The surface we care about on this target is a patch of aromatic and histidine side chains, gathered from several helices and the loops between them. Acidic residues line one edge, and a loop lysine sits at another. The target is a DinB family protein from the bacterium Cohnella, and the sequence shown may be only one domain of it. Everything said here about structure or binding is computed; nobody has measured any of it.

Target sequence: MTDVISLRQQFEGWADYVRSLDSLPESDQLKAVAEGKWAVRDVIAHMWKWDIFFWEHAVRPLIEGTPLTYHSLDFNAFNENAKNECRPLFWSYLIEQTANTRDQIANAVRQFPESEYERTERDADGNPFSMKAYLEDFIHHDAHHRLQIESVLSGK

Our binder is a 70-residue miniprotein built from two helices.

Starting design: SFLLLKAFIFYLKDELEDYREELERVEKNSGNDEEGKEEIAFLRQQIEATEKELEETEEKLERRREEAKQ

Predicted starting complex, target first:
């Protein structure tokens, strides 16, 4: 049996990790994860905007029992908008917003009945969506970007 | 979530291409010195890890696509 508590704890862990980055010097905040690619701050912005998107269009509807409202996106355009919208923000504000958004989603998820974690709804394109799949996929995505950031910060 | 997996696959493919381009550049410019050899080894390790993660994510997406047909 998959441990719902473990999934929620891992999902929440992203907020703690993001807060741990608040003290990064500006040079690290702006350091590209690879030559010509996103800076560390852009990765944080990317994660924040995807949290907001999934909250609005999938997670909140699932919790409230209303229809899911998302559909196919231009991923490059979405990610570029996230970067551009967050570029003028102070670092501590970006960190605080990113972490607080994840915490607010996690708090709402804690109120969702554990017996319904595998209940599957369909998005606008007919694809399955469940609380369990959402948490698993975000945990995987979080872990990827955390490793990416840590690699850059360690000089690797 | 199907959409997140698609977005992540898109990202991983872009990341993989970047590693491959960087490897090619280092092999041409620095392939014979010790720093270049170390960077080549690192990049090859990253390429292999990224290829594996991409394959695993694509398989997850396909499994979810099959479940949606039921």

Helix 1 lies along the patch. The binder's Leu3, Leu4, Ala7, Phe8 and Phe10 cover target residues such as Phe54, Phe75 and His141. Helix 2 adds polar contacts, with the binder's Lys60 and Arg64 facing the target's Asp137. This is our first baseline. Each design changes the current baseline, and replaces it only if it is predicted to be better.

### Design 1: position 4

The change is p.Leu4Phe, near the start of helix 1, and it brings a predicted gain. Leu4 rests against the target's Phe54, Asp137, Phe138 and His141. Phe4 keeps all four and reaches the target's Trp50 as well. A likely reason is that the larger aromatic ring covers more of this greasy, aromatic surface. The baseline now carries Phe4.

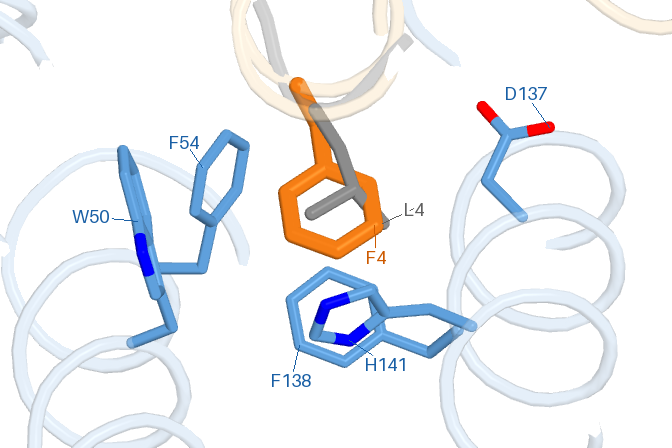
Close-up of p.Leu4Phe, with the old side chain in gray, the new one in orange, and the target's Trp50, Phe54, Asp137, Phe138 and His141 in blue. These views use one predicted model apiece and draw its polar contacts as dashes; the description keeps to bonds found in a majority of the models.

### Design 2: position 64

Now helix 2, with p.Arg64Met. This one is a predicted loss. Arg64 lies against the target's Ala133 and forms salt bridges with the target's Glu136 and Asp137. Met64 gives those up and touches the target's Pro128 instead, while the binder's Phe2 and Ala68 lose their own contact with that proline. Presumably an uncharged side chain cannot replace arginine's pairing with two acids. The baseline stays put.

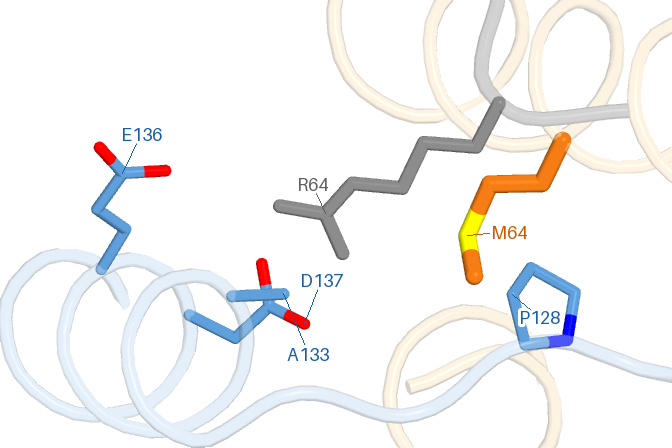
Close-up of p.Arg64Met with the target's Pro128, Ala133, Glu136 and Asp137.

### Design 3: positions 18 and 39

Two changes arrive together, p.Asp18Ala + p.Glu39Arg, and the pair is computed to be favorable. That may surprise you, because Asp18 forms a salt bridge with the target's Lys37, and Ala18 keeps only a packing contact there. The binder's Asp14 still pairs with that lysine, though. On helix 2, Arg39 merely grazes the target's Lys156, where Glu39 has no steady contact. Elsewhere, the binder's Arg25 gains a salt bridge with the target's Glu35. The contacts don't settle which change matters, but both join the baseline.

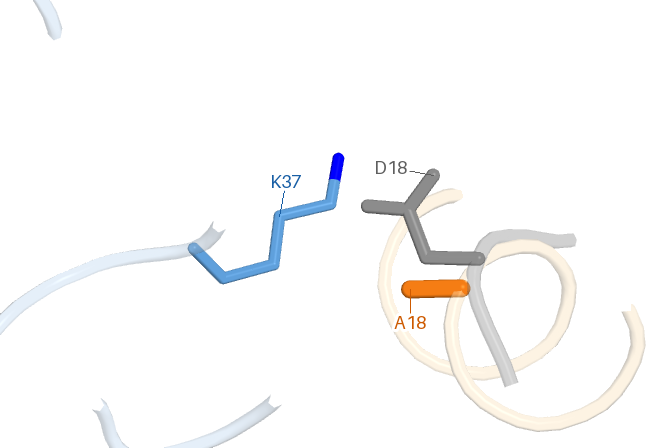
Close-up of p.Asp18Ala beside the target's Lys37.

### Design 4: position 64 again

What about an aromatic residue with a polar end? With p.Arg64Tyr, the prediction barely moves. Tyr64 loses both salt bridges and the contact with the target's Ala133, but it hydrogen-bonds to the target's Asp137 and rests against Pro128. The neighboring Glu67 of the binder also picks up contacts, including a backbone hydrogen bond to the target's Arg122. Perhaps the polar link to Asp137 makes up for the lost charge, which methionine could not do. Arg64 remains in the baseline.

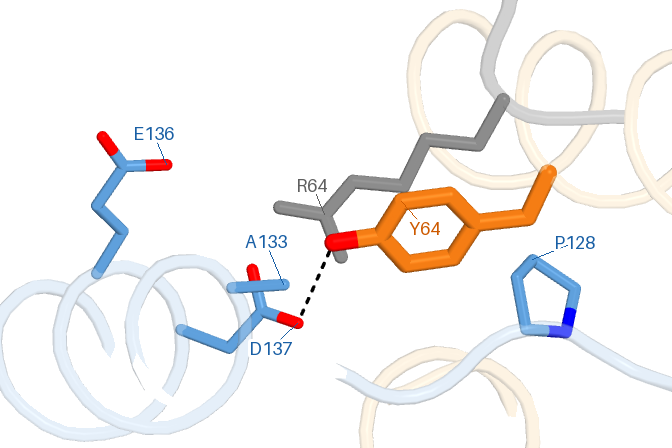
Close-up of p.Arg64Tyr with the target's Pro128, Ala133, Glu136 and Asp137.

### Design 5: positions 10 and 64

Here the tyrosine returns with a partner on helix 1: p.Phe10Gln + p.Arg64Tyr. Again there is no real predicted change. Phe10 covers the target's Phe75 and Asn76, and Gln10 keeps only the Phe75 contact. Tyr64 again hydrogen-bonds to the target's Asp137, this time also touching Ala133. The binder's Asp14 loses its salt bridge with the target's Lys37, apparently at little cost. We keep the baseline.

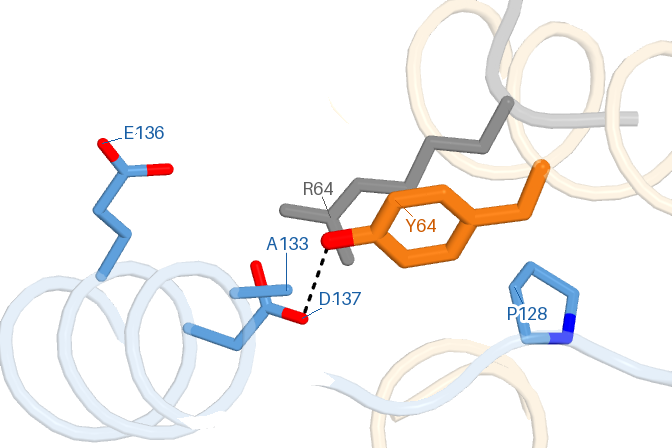
Close-up of p.Arg64Tyr, from the design that also carries p.Phe10Gln, with the target's Pro128, Ala133, Glu136 and Asp137.

### Design 6: positions 8 and 64

Next comes p.Phe8Val + p.Arg64Glu, and the predicted loss is large. Phe8 spans three target histidines, His140, His141 and His144; the smaller Val8 holds only His141. On helix 2, Glu64 puts a negative charge near the target's Asp137, where Arg64 had paired with it. Lost aromatic cover and charge repulsion are both plausible causes, but the two changes come together, so neither can take the blame alone. The baseline is unchanged.

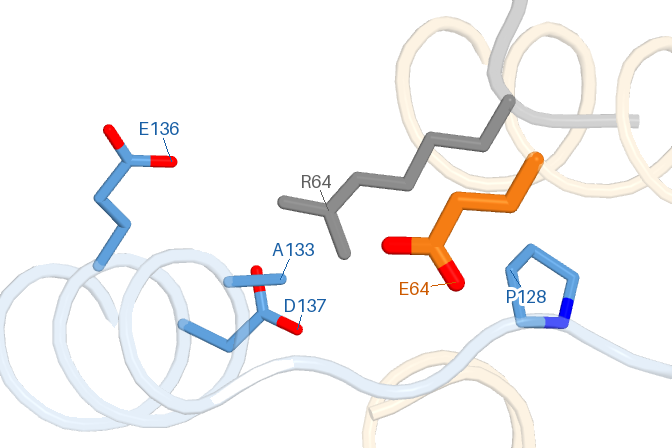
Close-up of p.Arg64Glu with the target's Pro128, Ala133, Glu136 and Asp137.

### Design 7: positions 5 and 12

Staying on helix 1, we try p.Leu5Gln + p.Leu12Ala. It is computed to be strongly unfavorable. The direct contacts look modest: Leu5 rests against the target's Asp137, and Leu12 only brushes His144. Gln5 and Ala12 weaken or lose even those. Around them, the binder's Ser1 leaves the target's Phe54, Phe8 leaves His141, and Glu53 drops a hydrogen bond to His140. Less greasy side chains may unsettle the helix, but these contacts alone don't explain so large a drop. Both leucines stay.

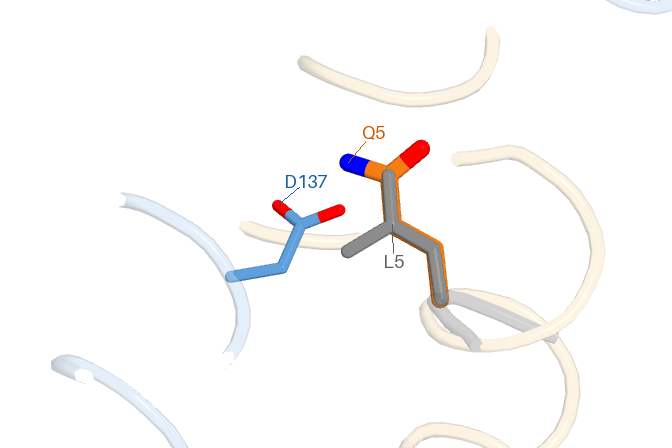
Close-up of p.Leu5Gln beside the target's Asp137.

### Design 8: positions 11 and 42

One change falls on each helix: p.Tyr11Glu + p.Phe42Trp. Together they give a predicted gain. Tyr11 packs against the target's Trp38 and His145 and hydrogen-bonds to Gln148. Glu11 keeps Trp38, adds packing on His46 and His141, and hydrogen-bonds to His46, His141 and His145. An acid plausibly suits this histidine cluster. Meanwhile Trp42 swaps Phe42's packing on the target's Lys156 for a hydrogen bond to Ser151. The shares of credit remain unknown, and both changes enter the baseline.

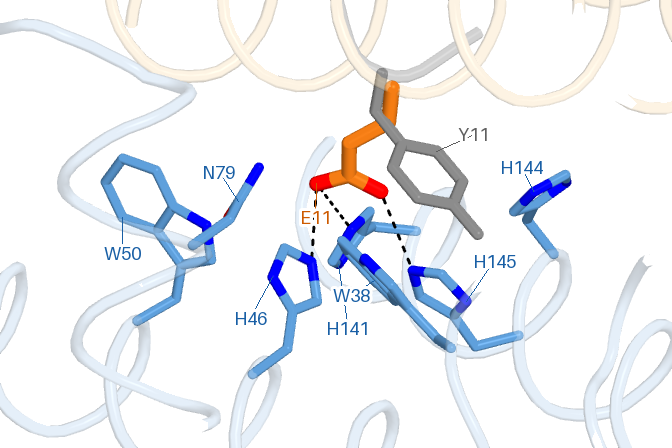
Close-up of p.Tyr11Glu with the target's Trp38, His46, Trp50, Asn79, His141, His144 and His145.

### Design 9: positions 7 and 14

With p.Ala7Gly + p.Asp14Glu, the prediction holds level. Ala7 sits against the target's Trp50 and Phe75, while Gly7, with no side chain beyond hydrogen, just grazes Phe75. Glu14 keeps the salt bridge with the target's Lys37, as expected from its matching charge. The alanine's small contact seems to count for little here. The baseline carries on.

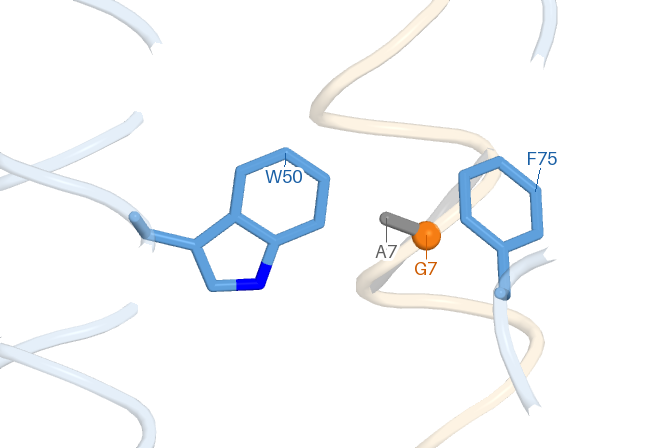
Close-up of p.Ala7Gly with the target's Trp50 and Phe75.

### Design 10: positions 7 and 10

Glycine comes back beside a polar residue in p.Ala7Gly + p.Phe10Gln, and the outcome is level once more. Gly7 loses the target's Trp50, and Gln10 has only a faint contact with Asn76. The binder's Asp14 also lets go of the target's Lys37, while its Lys60 gains a hydrogen bond to His140. Whether that gain offsets the losses is uncertain. Ala7 and Phe10 stay.

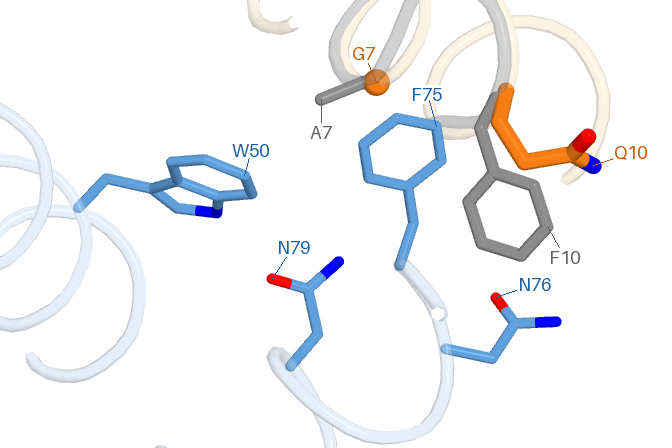
Close-up of p.Ala7Gly and p.Phe10Gln with the target's Trp50, Phe75, Asn76 and Asn79.

### Design 11: position 57

A single change on helix 2, p.Thr57Val, leaves the prediction essentially where it was. Thr57 has only a light contact with the target's His140, and Val57 has the same. The two side chains are similar in size, so a small effect is unsurprising. Lys60 of the binder gains a hydrogen bond to His140, without a visible benefit. The baseline keeps Thr57.

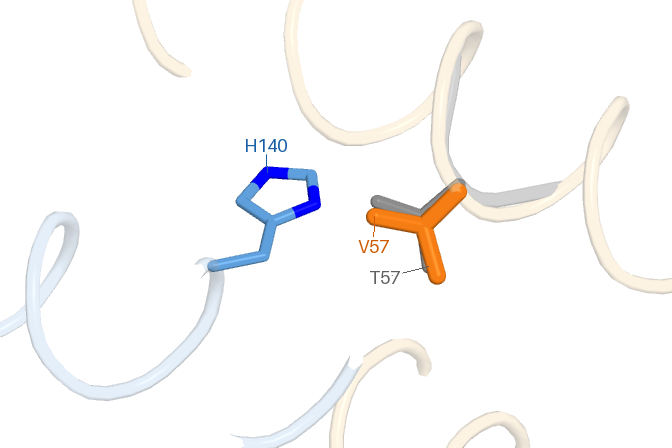
Close-up of p.Thr57Val beside the target's His140.

### Design 12: positions 7 and 22

This time position 7 gets the largest side chain of all, in p.Ala7Trp + p.Glu22Asn. The result is a predicted loss, even though contacts multiply. Trp7 touches the target's His46, Trp50, Phe54, Phe75, Phe138 and His141. Asn22 removes a negative charge near the target's Glu35 and hydrogen-bonds to its backbone. But the binder's Ser1 leaves Phe54 and Tyr70, and Leu3 leaves His71. Crowding by the bulky tryptophan is a fair guess, though the pair isn't separated. Neither change is kept.

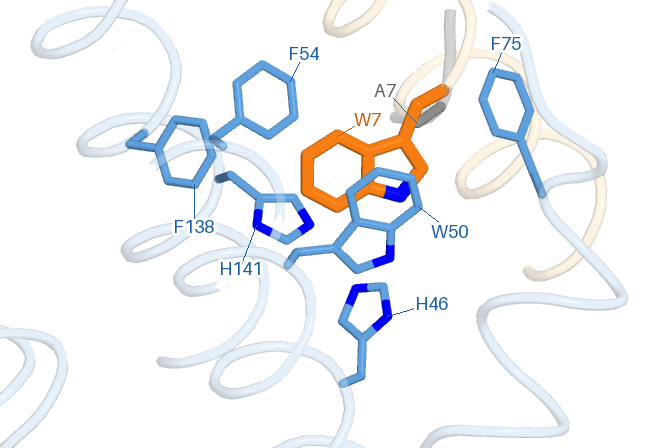
Close-up of p.Ala7Trp with the target's His46, Trp50, Phe54, Phe75, Phe138 and His141.

### Design 13: position 10

Now p.Phe10Gln stands alone, and it makes no clear predicted difference. Gln10 only skims the target's Phe75 and Asn76, which Phe10 covers properly. The binder's Glu11 also loses its packing on His46 and His141, and Ser1 its contact with Tyr70. Position 10 apparently tolerates a polar side chain, perhaps because it faces a polar asparagine as well as a phenylalanine. The baseline retains Phe10.

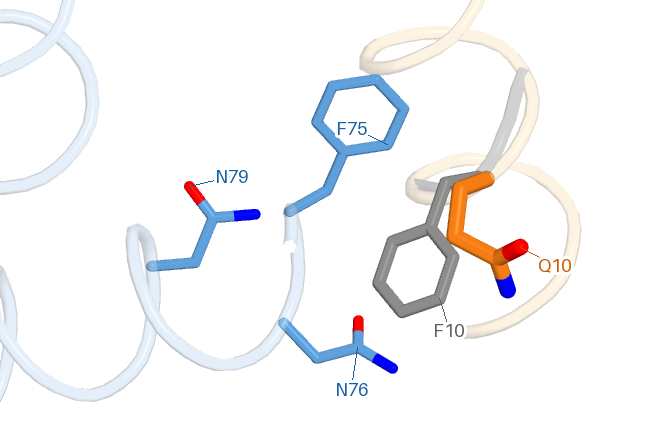
Close-up of p.Phe10Gln with the target's Phe75, Asn76 and Asn79.

### Design 14: position 10 again

If glutamine is tolerated, how about p.Phe10Tyr? Neither gain nor loss is predicted. Tyr10 keeps both of the phenylalanine's contacts and adds a hydrogen bond to the target's Asn76, while the binder's Leu3 slips off Ser72. One extra polar link here seems to be worth little. Phe10 stays.

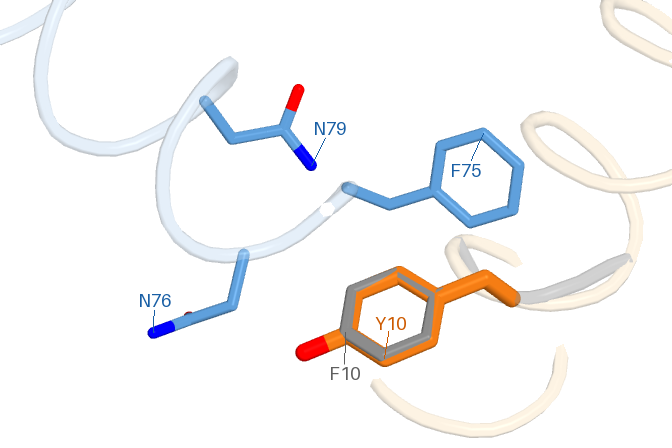
Close-up of p.Phe10Tyr with the target's Phe75, Asn76 and Asn79.

### Design 15: position 60

Back on helix 2, p.Lys60Asn comes out about even. Lys60 forms a salt bridge with the target's Asp137; the shorter, uncharged Asn60 hardly meets it. The binder's Arg64 also loses its bridge to Glu136. It still pairs with Asp137, which may be why the change is tolerated. The baseline keeps Lys60.

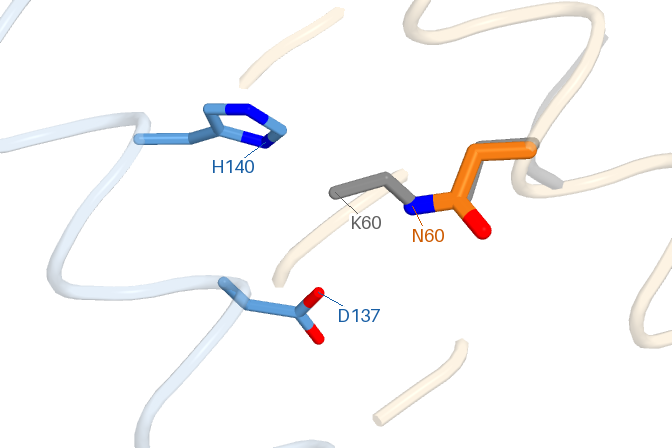
Close-up of p.Lys60Asn with the target's Asp137 and His140.

### Design 16: positions 1 and 2

At the very start of the chain, p.Ser1Met + p.Phe2Val has no noticeable predicted effect. Met1 holds the target's Phe54 and Phe129, trades Tyr70 for Tyr134 and Phe138, and keeps the backbone hydrogen bond to Asp137. Val2 still touches the target's Asn127 but loses Pro128. A larger side chain at one position and a smaller one at the next may roughly cancel. The baseline stands.

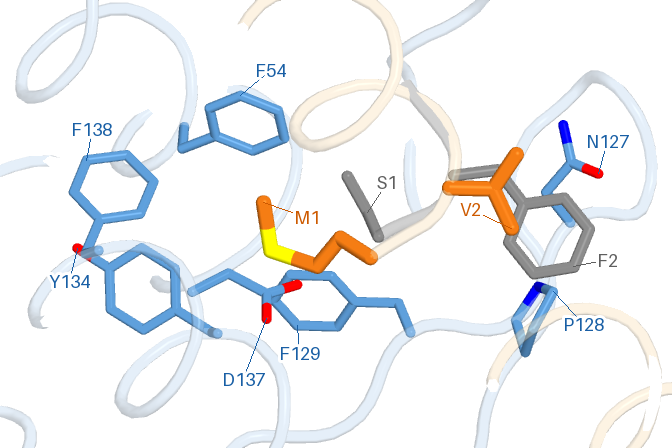
Close-up of p.Ser1Met and p.Phe2Val with the target's Phe54, Asn127, Pro128, Phe129, Tyr134, Asp137 and Phe138.

### Design 17: positions 6 and 7

Now p.Lys6Arg + p.Ala7Gly, and the verdict is another tie. Arg6 rests on the target's Phe75 just as Lys6 does, and it carries the same charge. Gly7 again gives up Trp50 and keeps a faint touch on Phe75. Nothing here argues for replacing the baseline.

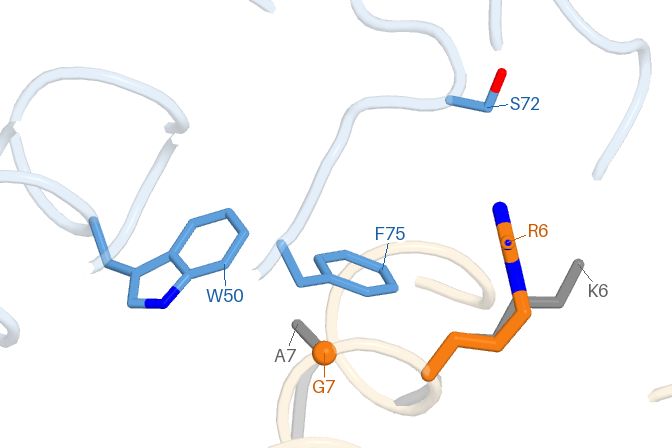
Close-up of p.Lys6Arg and p.Ala7Gly with the target's Trp50, Ser72 and Phe75.

### Design 18: positions 19 and 22

Farther along helix 1 we have p.Tyr19Phe + p.Glu22Lys, which is predicted to perform on par with the baseline. Phe19 keeps the target's Ala34 and adds Glu35. Lys22 replaces a negative charge beside Glu35 with a positive one, yet no salt bridge forms. The binder's Asp14 and Ala18 both lose the target's Lys37, which may offset any benefit. The baseline is kept.

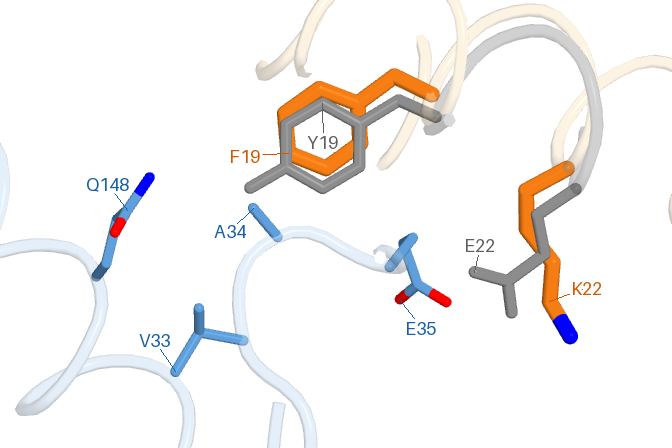
Close-up of p.Tyr19Phe and p.Glu22Lys with the target's Val33, Ala34, Glu35 and Gln148.

### Where we end up

The best design carries p.Leu4Phe + p.Tyr11Glu + p.Asp18Ala + p.Glu39Arg + p.Phe42Trp, a large predicted gain over the starting design.

Final design: SFLFLKAFIFELKDELEAYREELERVEKNSGNDEEGKERIAWLRQQIEATEKELEETEEKLERRREEAKQ

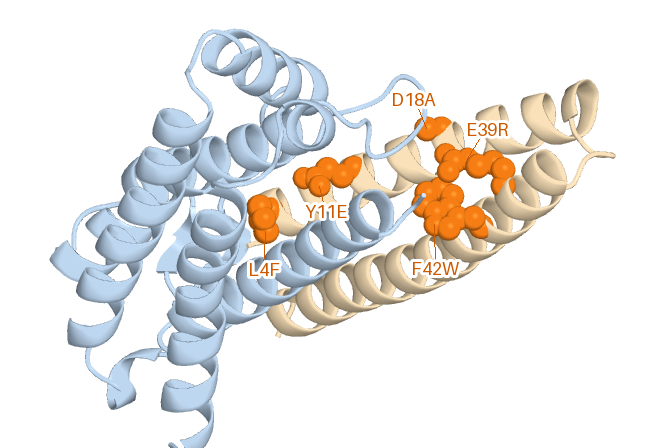
The whole final complex, with the target in pale blue, the binder in pale orange, and the side chains that differ from the start as orange spheres.

### What this target wants

The predictions favor a greasy first helix. Position 4 does best with a large aromatic against the target's Trp50, Phe54 and Phe138. Leucines at 5 and 12 and phenylalanine at 8 look worth keeping, though each was changed only alongside something else. Position 7 accepts alanine or glycine; tryptophan there is suspect, but it was tried only with a second change.

At position 11, glutamate looks well matched to the target's histidines, with the same caution about its partner, Trp42. At position 64, the predictions favor a side chain with a polar link to the target's Asp137: arginine and tyrosine both serve, methionine does worse, and glutamate appears in a design that fares much worse.

Other positions are forgiving. Position 10 takes phenylalanine, tyrosine or glutamine, and Lys60 can become asparagine while Arg64 remains. Salt bridges to the target's Lys37 can be lost without a clear predicted penalty. So contacts are not all equal: what to avoid, above all, is trading away greasy cover on helix 1 or placing a negative charge beside Asp137.